The target is an AbrB/MazE/SpoVT family DNA-binding domain-containing protein from a Saprospiraceae bacterium.

Target sequence: MKLRTNKNSLRLRLSQKEVASFQQYGSIEECVNFSDQNSDCLRYSLIQADHEQISVTFINNHIRVYVPLAIASKWFADDQIGFDARILLKGEDYLYVLVEKDYQCLVDRPNEDESNNFPNPNAAKC

Starting minibinder sequence: GSKEKKYVVDKSRFPNIALKIISELELPDLYRVVFTLTDIKNPERSKTNQFFADEDEDDYFNATIEYHLEKFAQ

The predicted pose of the binder on its target:
């Protein structure tokens, strides 16, 4: 699961297997280990929840993105790319949240496992 | 100035699919991309979708459009 930030935004991209895992188990989580200490990790999770709106928490080095069941169910359809939300902060400020499927081309990337990406029918043209 | 994202449909592979793209900035350097695929011979068959791409994400932009072109052609 790829985590990306730019300005005040939070973006998650899931491979085909990661979307299937999220659908099957209701959540998916990864961590970035900063040391051998178990407490020195940044956790980030995508979690299906019985909520009306997308919400985000950041507590104890853990980013949790809560996705309403209705939004998640719609997103599991093959033709649905992603979903987004603006989480209002103070004044006119907001956190922009984006969750998407990863369709990147299956070009050789030795440091990535591309077997989990959605198939690109024209990979030879990349 | 800003550069608009574009995609050129390979007409030898997709001779009967029209692609329309509208892109707008959502945040600095982040584009909301709305695209519509239409069957030229049966225009009632049309599909609109959206996704987001940075200015430096041409590979993701191209892969996303191409995947949905292939699915629409099937």
């Amino acid at each position: 699961m790829k985590l990306r930030t730019n300005k005040n935004s939070l973006r998650l991209r899931l491979s085909q297997k990661e979307v299937a895992s999220f659908q099957q188990y209701g959540s998916i989580e990864e961590c970035v280990n900063f040391s051998d200490q178990n407490s020195d990790c940044l956790r980030y999770s995508l979690i299906q929840a019985d909520h009306e709106q997308i919400s985000v928490t950041f507590i104890n080095n853990h980013i949790r993105v809560y996705v309403p069941l209705a939004i998640a169910s719609k997103w599991f359809a093959d033709d649905q790319i992603g979903f987004d939300a603006r989480i209002l902060l103070k004044g006119e400020d907001y956190l922009y949240v984006l969750v998407e499927k990863d369709y990147q081309c299956l070009v050789d990337r030795p440091n990535e496992d591309e077997s989990n990406n959605f198939p690109n029918p024209n990979a030879a043209k990349c | 100035g800003s550069k608009e994202k574009k995609y050129v449909v390979d007409k030898s592979r997709f001779p009967n699919i029209a692609l329309k793209i509208i892109s707008e900035l959502e945040l600095p350097d982040l584009y909301r991309v709305v695209f519509t695929l239409t069957d030229i011979k049966n225009p009632e068959r049309s599909k609109t979708n959206q996704f987001f791409a940075d200015e430096d994400e041409d590979d993701y932009f191209n892969a996303t459009i191409e995947y949905h072109l292939e699915k629409f052609a099937q």

All structures and effects on binding described here were inferred by computation, not observed in experiments.

## Variant 1: position 70

The substitution p.Glu70Lys, in the binder's helix, gave a large predicted gain and was carried forward. Glu70 had made no steady contact, and Lys70 only grazed target Val107, while binder Tyr67 lost its hydrogen bond to target Asp78. These contacts did not explain the gain, although the charge reversal may have suited the target's acidic loops.

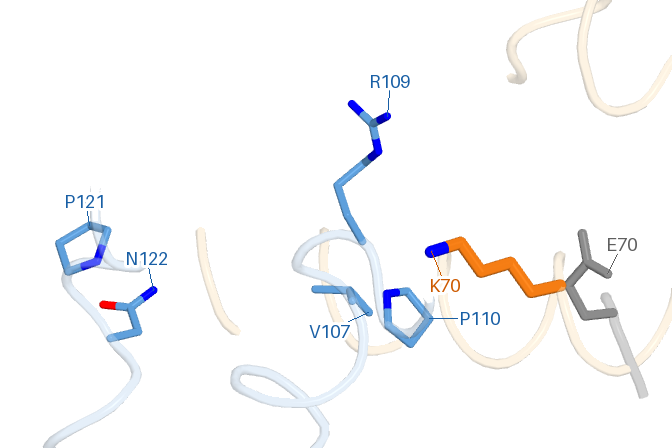
The site of p.Glu70Lys, with the old side chain in gray, the new one in orange, and target Val107, Arg109, Pro110, Pro121 and Asn122 in blue. Throughout, dashed lines are the polar contacts of just the one model drawn; only those that persist from model to model count as bonds in the text.

## Variant 2: position 64

A large predicted loss followed p.Thr64Phe, also in the helix. Thr64 had rested against target Ile81 and Tyr103, but with phenylalanine the binder could not be placed reliably. The site may need a small, polar side chain.

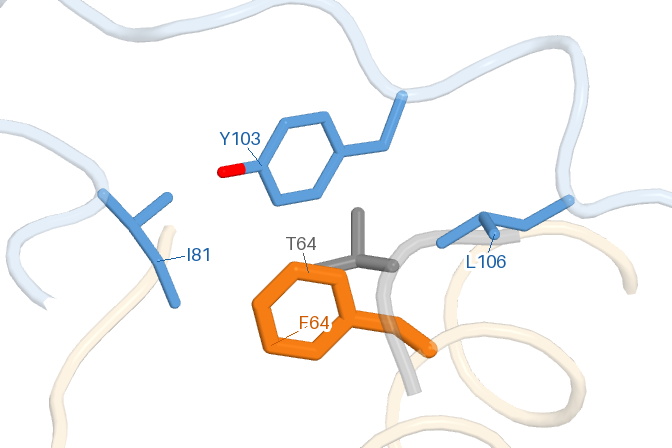
The substitution p.Thr64Phe with target Ile81, Tyr103 and Leu106.

## Variant 3: positions 29 and 47

Combining p.Asp29Glu + p.Lys47Pro produced a large predicted loss. Binder Asp29, in a loop, had hydrogen-bonded to target Asn6, and Lys47, in the third strand, had formed a salt bridge with target Asp79. No dependable model of the complex emerged. Proline removes the charge and tends to disrupt strands, but its effect was not isolated.

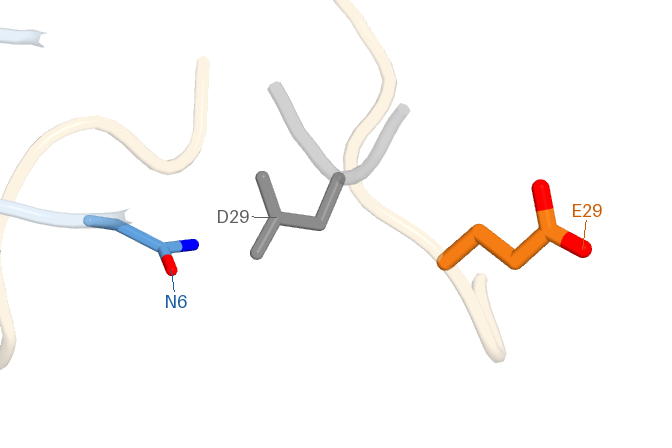
The substitution p.Asp29Glu near target Asn6, with the variant superimposed on the earlier design's pose.

## Variant 4: position 60

In the helix, p.Tyr60Glu led to a predicted loss. Tyr60 had lain against target Arg13, Glu100 and Gln104 and hydrogen-bonded to the backbone of Lys101. Glutamate kept the Gln104 contact and formed a salt bridge with Arg13, but this apparently could not replace the ring's broad packing and the backbone bond.

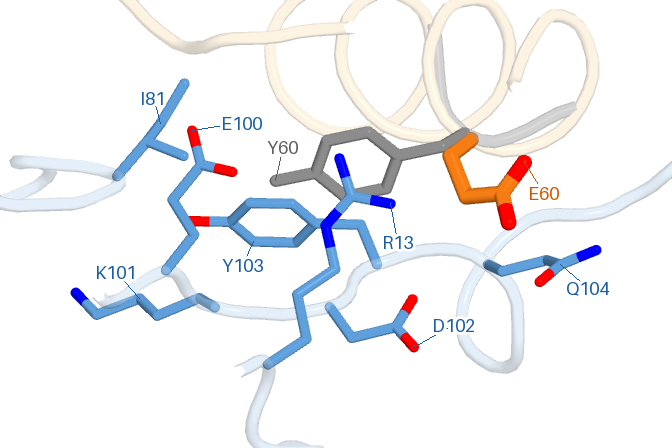
The substitution p.Tyr60Glu among target Arg13, Ile81 and Glu100 through Gln104.

## Variant 5: position 51

The third-strand substitution p.Phe51Val brought a predicted loss. Both side chains touched target Ile81, but the binder's neighboring Phe52 lost its backbone hydrogen bond to target Arg13 and its packing against Glu100. The larger ring at position 51 probably helped seat the strand.

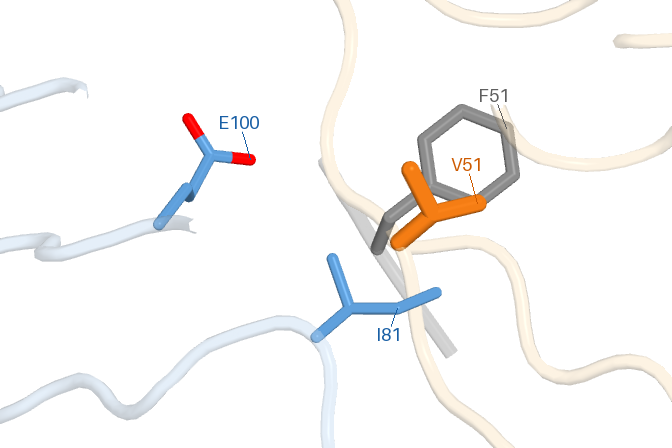
The substitution p.Phe51Val beside target Ile81 and Glu100.

## Variant 6: position 26

With p.Glu26Gln, in the first strand, the result was a predicted loss. Glu26 had formed a salt bridge with target Arg86 and leaned on Tyr96, whereas glutamine scarcely reached either. Binder Arg32 also lost its salt bridge to target Asp84, and binder Tyr60 its contact with target Glu100. These wider changes may have mattered more than the missing charge.

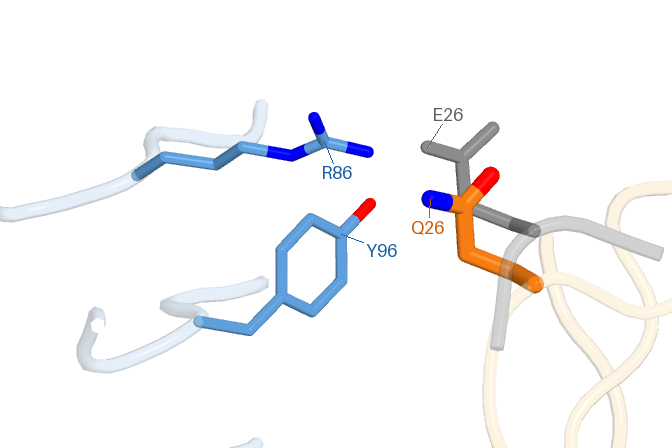
The substitution p.Glu26Gln with target Arg86 and Tyr96.

## Variant 7: position 5

A predicted gain came from p.Lys5Tyr, in a binder loop, and it joined Lys70 in the best design so far. Neither lysine nor tyrosine at position 5 contacted the target steadily. Binder Lys71 gained packing and a salt bridge with target Asp79, but the contacts did not reveal how position 5 acted.

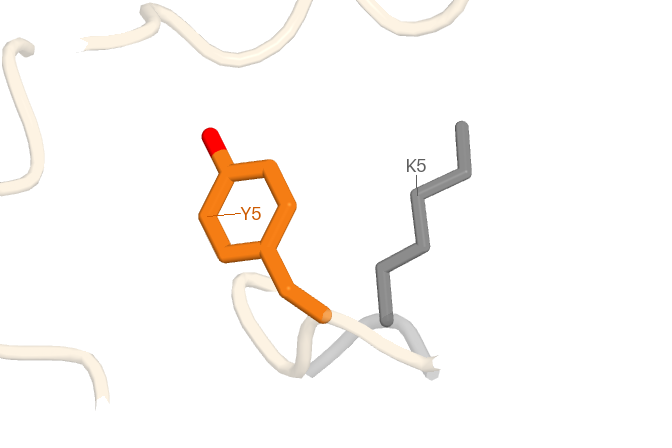
The substitution p.Lys5Tyr, with no target residue near enough to show.

## Variant 8: positions 49 and 59

The pair p.Asn49Tyr + p.Asp59Glu left predicted binding essentially unchanged and was not kept. In the third strand, Asn49 had hydrogen-bonded to the backbone of target Asp79 and Ile81, while tyrosine simply packed against both. Helix position 59 brushed target Gln104 before and after. Binder Lys47 and Lys71 lost their salt bridges to Asp79, so the new packing may have offset the missing polar contacts.

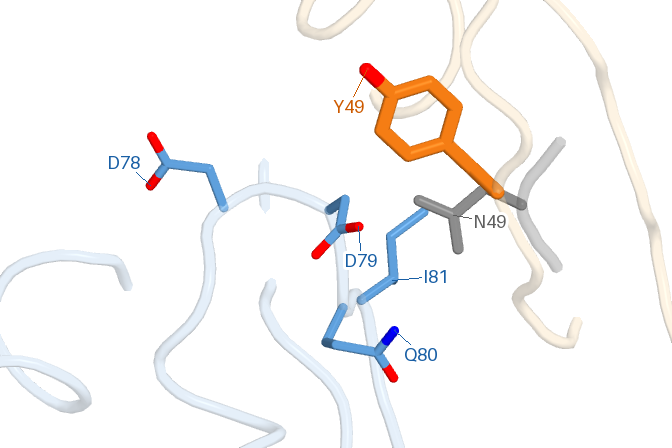
The substitution p.Asn49Tyr beside target Asp78, Asp79, Gln80 and Ile81.

## Variant 9: position 64

The helix substitution p.Thr64Val caused a large predicted loss. Valine packed against target Tyr103 as threonine had. Elsewhere, new packing appeared, but hydrogen bonds from binder Asp29 to target Asn6 and from binder Asn49 to the target's Asp79 backbone vanished. Because valine is nearly threonine's shape, the result suggested a role for the hydroxyl, although no partner for it was identified.

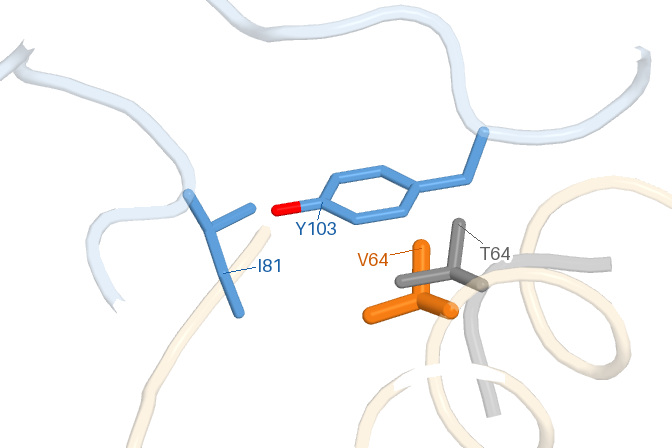
The substitution p.Thr64Val with target Ile81 and Tyr103.

## Variant 10: positions 30 and 32

In the second strand, p.Leu30Ala + p.Arg32Val resulted in a predicted loss. Leu30 had packed against target Arg11, which alanine hardly reached. Arg32 had formed a salt bridge with target Asp84, while valine found no lasting partner. Either the shorter reach or the lost charge could have been responsible.

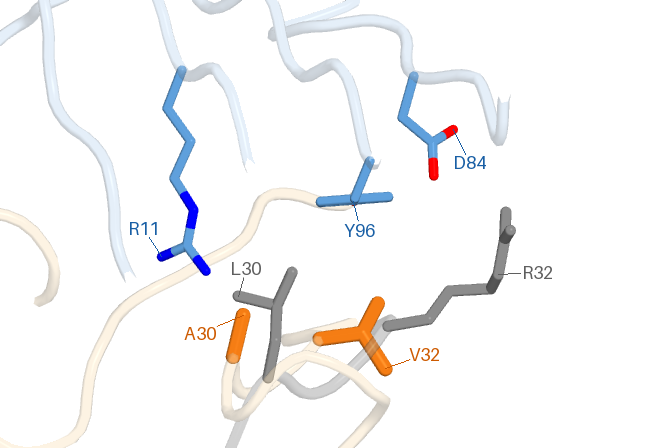
The substitutions p.Leu30Ala + p.Arg32Val with target Arg11, Asp84 and Tyr96.

## Variant 11: positions 47 and 54

Together, p.Lys47Arg + p.Asp54Ser yielded a predicted gain, and both entered the best design so far. Arg47 preserved the third strand's salt bridge to target Asp79. In the following loop, Asp54 had bridged to target Arg4 and Arg11; now Ser54 hydrogen-bonded to Arg11, and binder Asp56 paired with Arg4. This sharing may have suited the arginines, though neither substitution could be credited alone. The gain came despite losing the bonds from binder Asp29 to target Asn6 and from binder Lys71 to target Asp79.

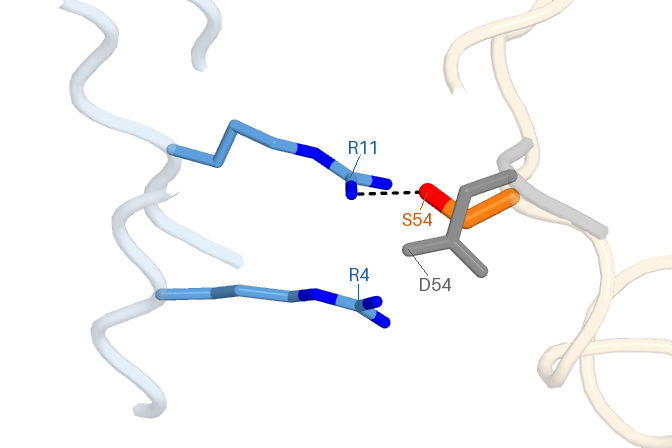
The substitution p.Asp54Ser beside target Arg4 and Arg11.

## Variant 12: position 60

Introducing p.Tyr60Gln into the helix gave a predicted loss. Glutamine still touched target Arg13 and Gln104 but lacked tyrosine's Glu100 packing and Lys101 backbone bond. Binder Phe52 also lost its backbone hydrogen bond to Arg13. Like glutamate, a flexible polar side chain seemed a poor replacement for the ring.

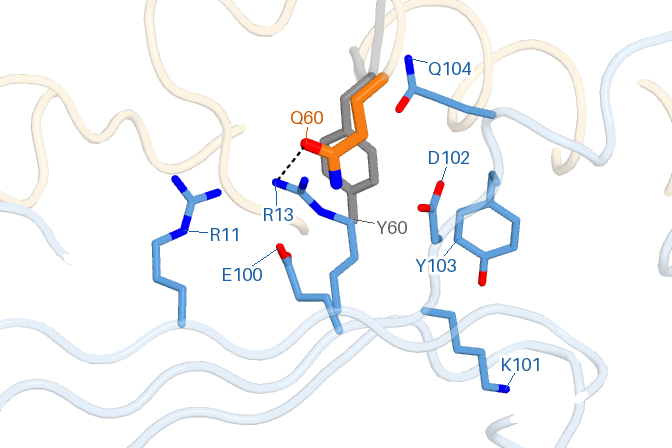
The substitution p.Tyr60Gln among target Arg11, Arg13 and Glu100 through Gln104.

## Variant 13: position 57

The loop substitution p.Glu57Gln incurred a large predicted loss. Glu57 had packed against target Arg4 and formed salt bridges with Arg4, Arg11 and Arg13. Glutamine managed only a hydrogen bond to Arg13. Since the side chains are similar in size, the negative charge was probably what this arginine cluster required.

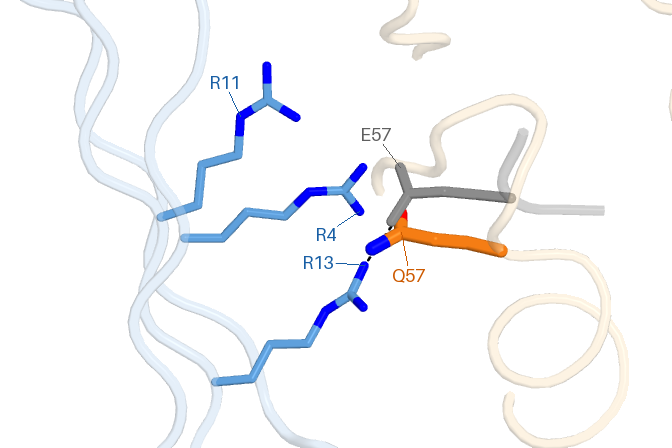
The substitution p.Glu57Gln with target Arg4, Arg11 and Arg13.

## Variant 14: positions 49 and 64

For p.Asn49Lys + p.Thr64Leu, the predicted loss was large. Binder Asn49 had engaged the backbone of target Asp79 and touched Ile81, while binder Thr64 had met target Tyr103. The variant had no reliable placement from which to read new contacts. Earlier results at position 64 made leucine a plausible cause, without clearing lysine.

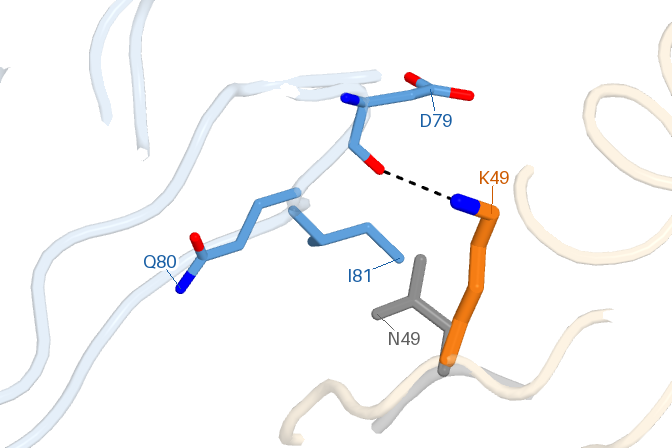
The substitution p.Asn49Lys with target Asp79, Gln80 and Ile81.

## Variant 15: position 26

Predicted binding held about level with p.Glu26Ser, in the first strand, which was not adopted. Serine gave up the salt bridge to target Arg86 and made no steady contact of its own. That bridge therefore appeared dispensable, and its removal alone was unlikely to explain the earlier loss with glutamine.

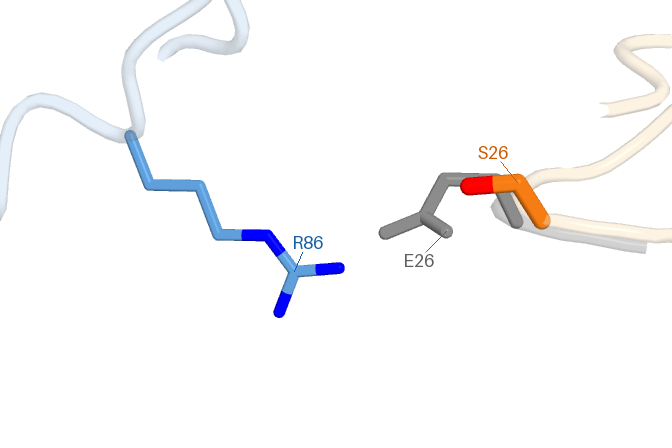
The substitution p.Glu26Ser near target Arg86.

## Variant 16: position 64

Applied to the design now carrying Arg47 and Ser54, p.Thr64Val again gave a large predicted loss. Contact with target Tyr103 persisted. As before, binder Tyr60 gained packing against Tyr103, and binder Asn49 lost its bond to the target's Asp79 backbone. The repetition suggested that exchanging a hydroxyl for a methyl group altered how the binder sat.

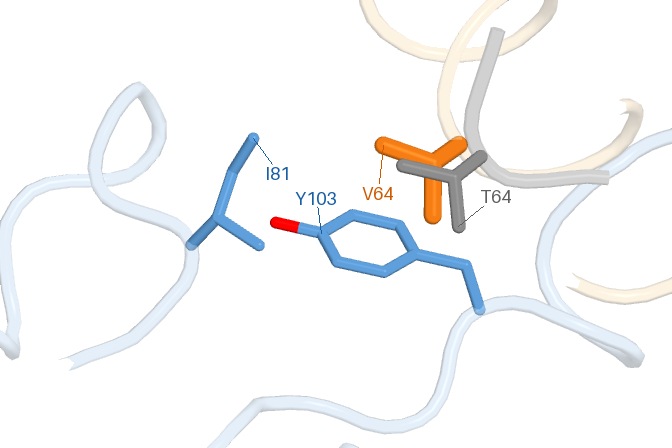
The substitution p.Thr64Val beside target Ile81 and Tyr103.

## The resulting design

The best design overall carried p.Lys5Tyr + p.Lys47Arg + p.Asp54Ser + p.Glu70Lys. It showed a large predicted gain over the start, and its interface was modelled with confidence.

Final sequence: GSKEYKYVVDKSRFPNIALKIISELELPDLYRVVFTLTDIKNPERSRTNQFFASEDEDDYFNATIEYHLKKFAQ

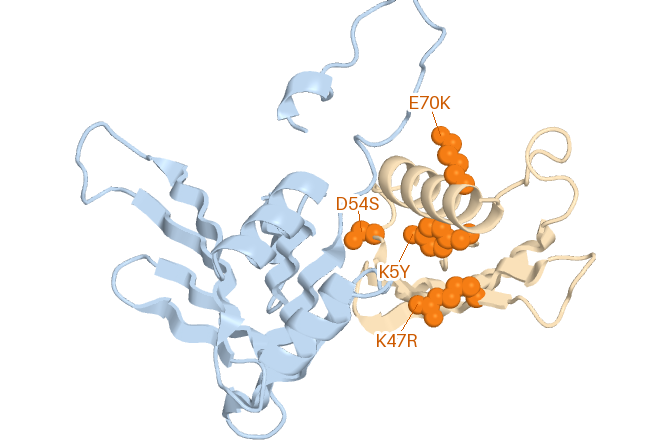
The final complex, with the target in pale blue, the binder in pale orange and the substituted side chains as orange spheres.

The predictions favored a binder with a negative charge at position 57 facing target Arg4, Arg11 and Arg13, and threonine at 64 against target Tyr103. They also favored tyrosine at 60, reaching the target's Lys101 backbone, and phenylalanine at 51 on target Ile81, beside the backbone hydrogen bonds of binder Phe52. Binder Leu30 and Arg32 were preferred as a pair, as were Arg47 and Ser54. Its Lys70 and Tyr5 helped for reasons the contacts left unclear.

The changes to avoid, by the same predictions, were neutralizing position 57, placing a hydrophobic residue at 64, and trading the rings at 51 or 60 for smaller side chains. Glutamine at 26 was disfavored although serine was tolerated, and proline at 47 remained suspect.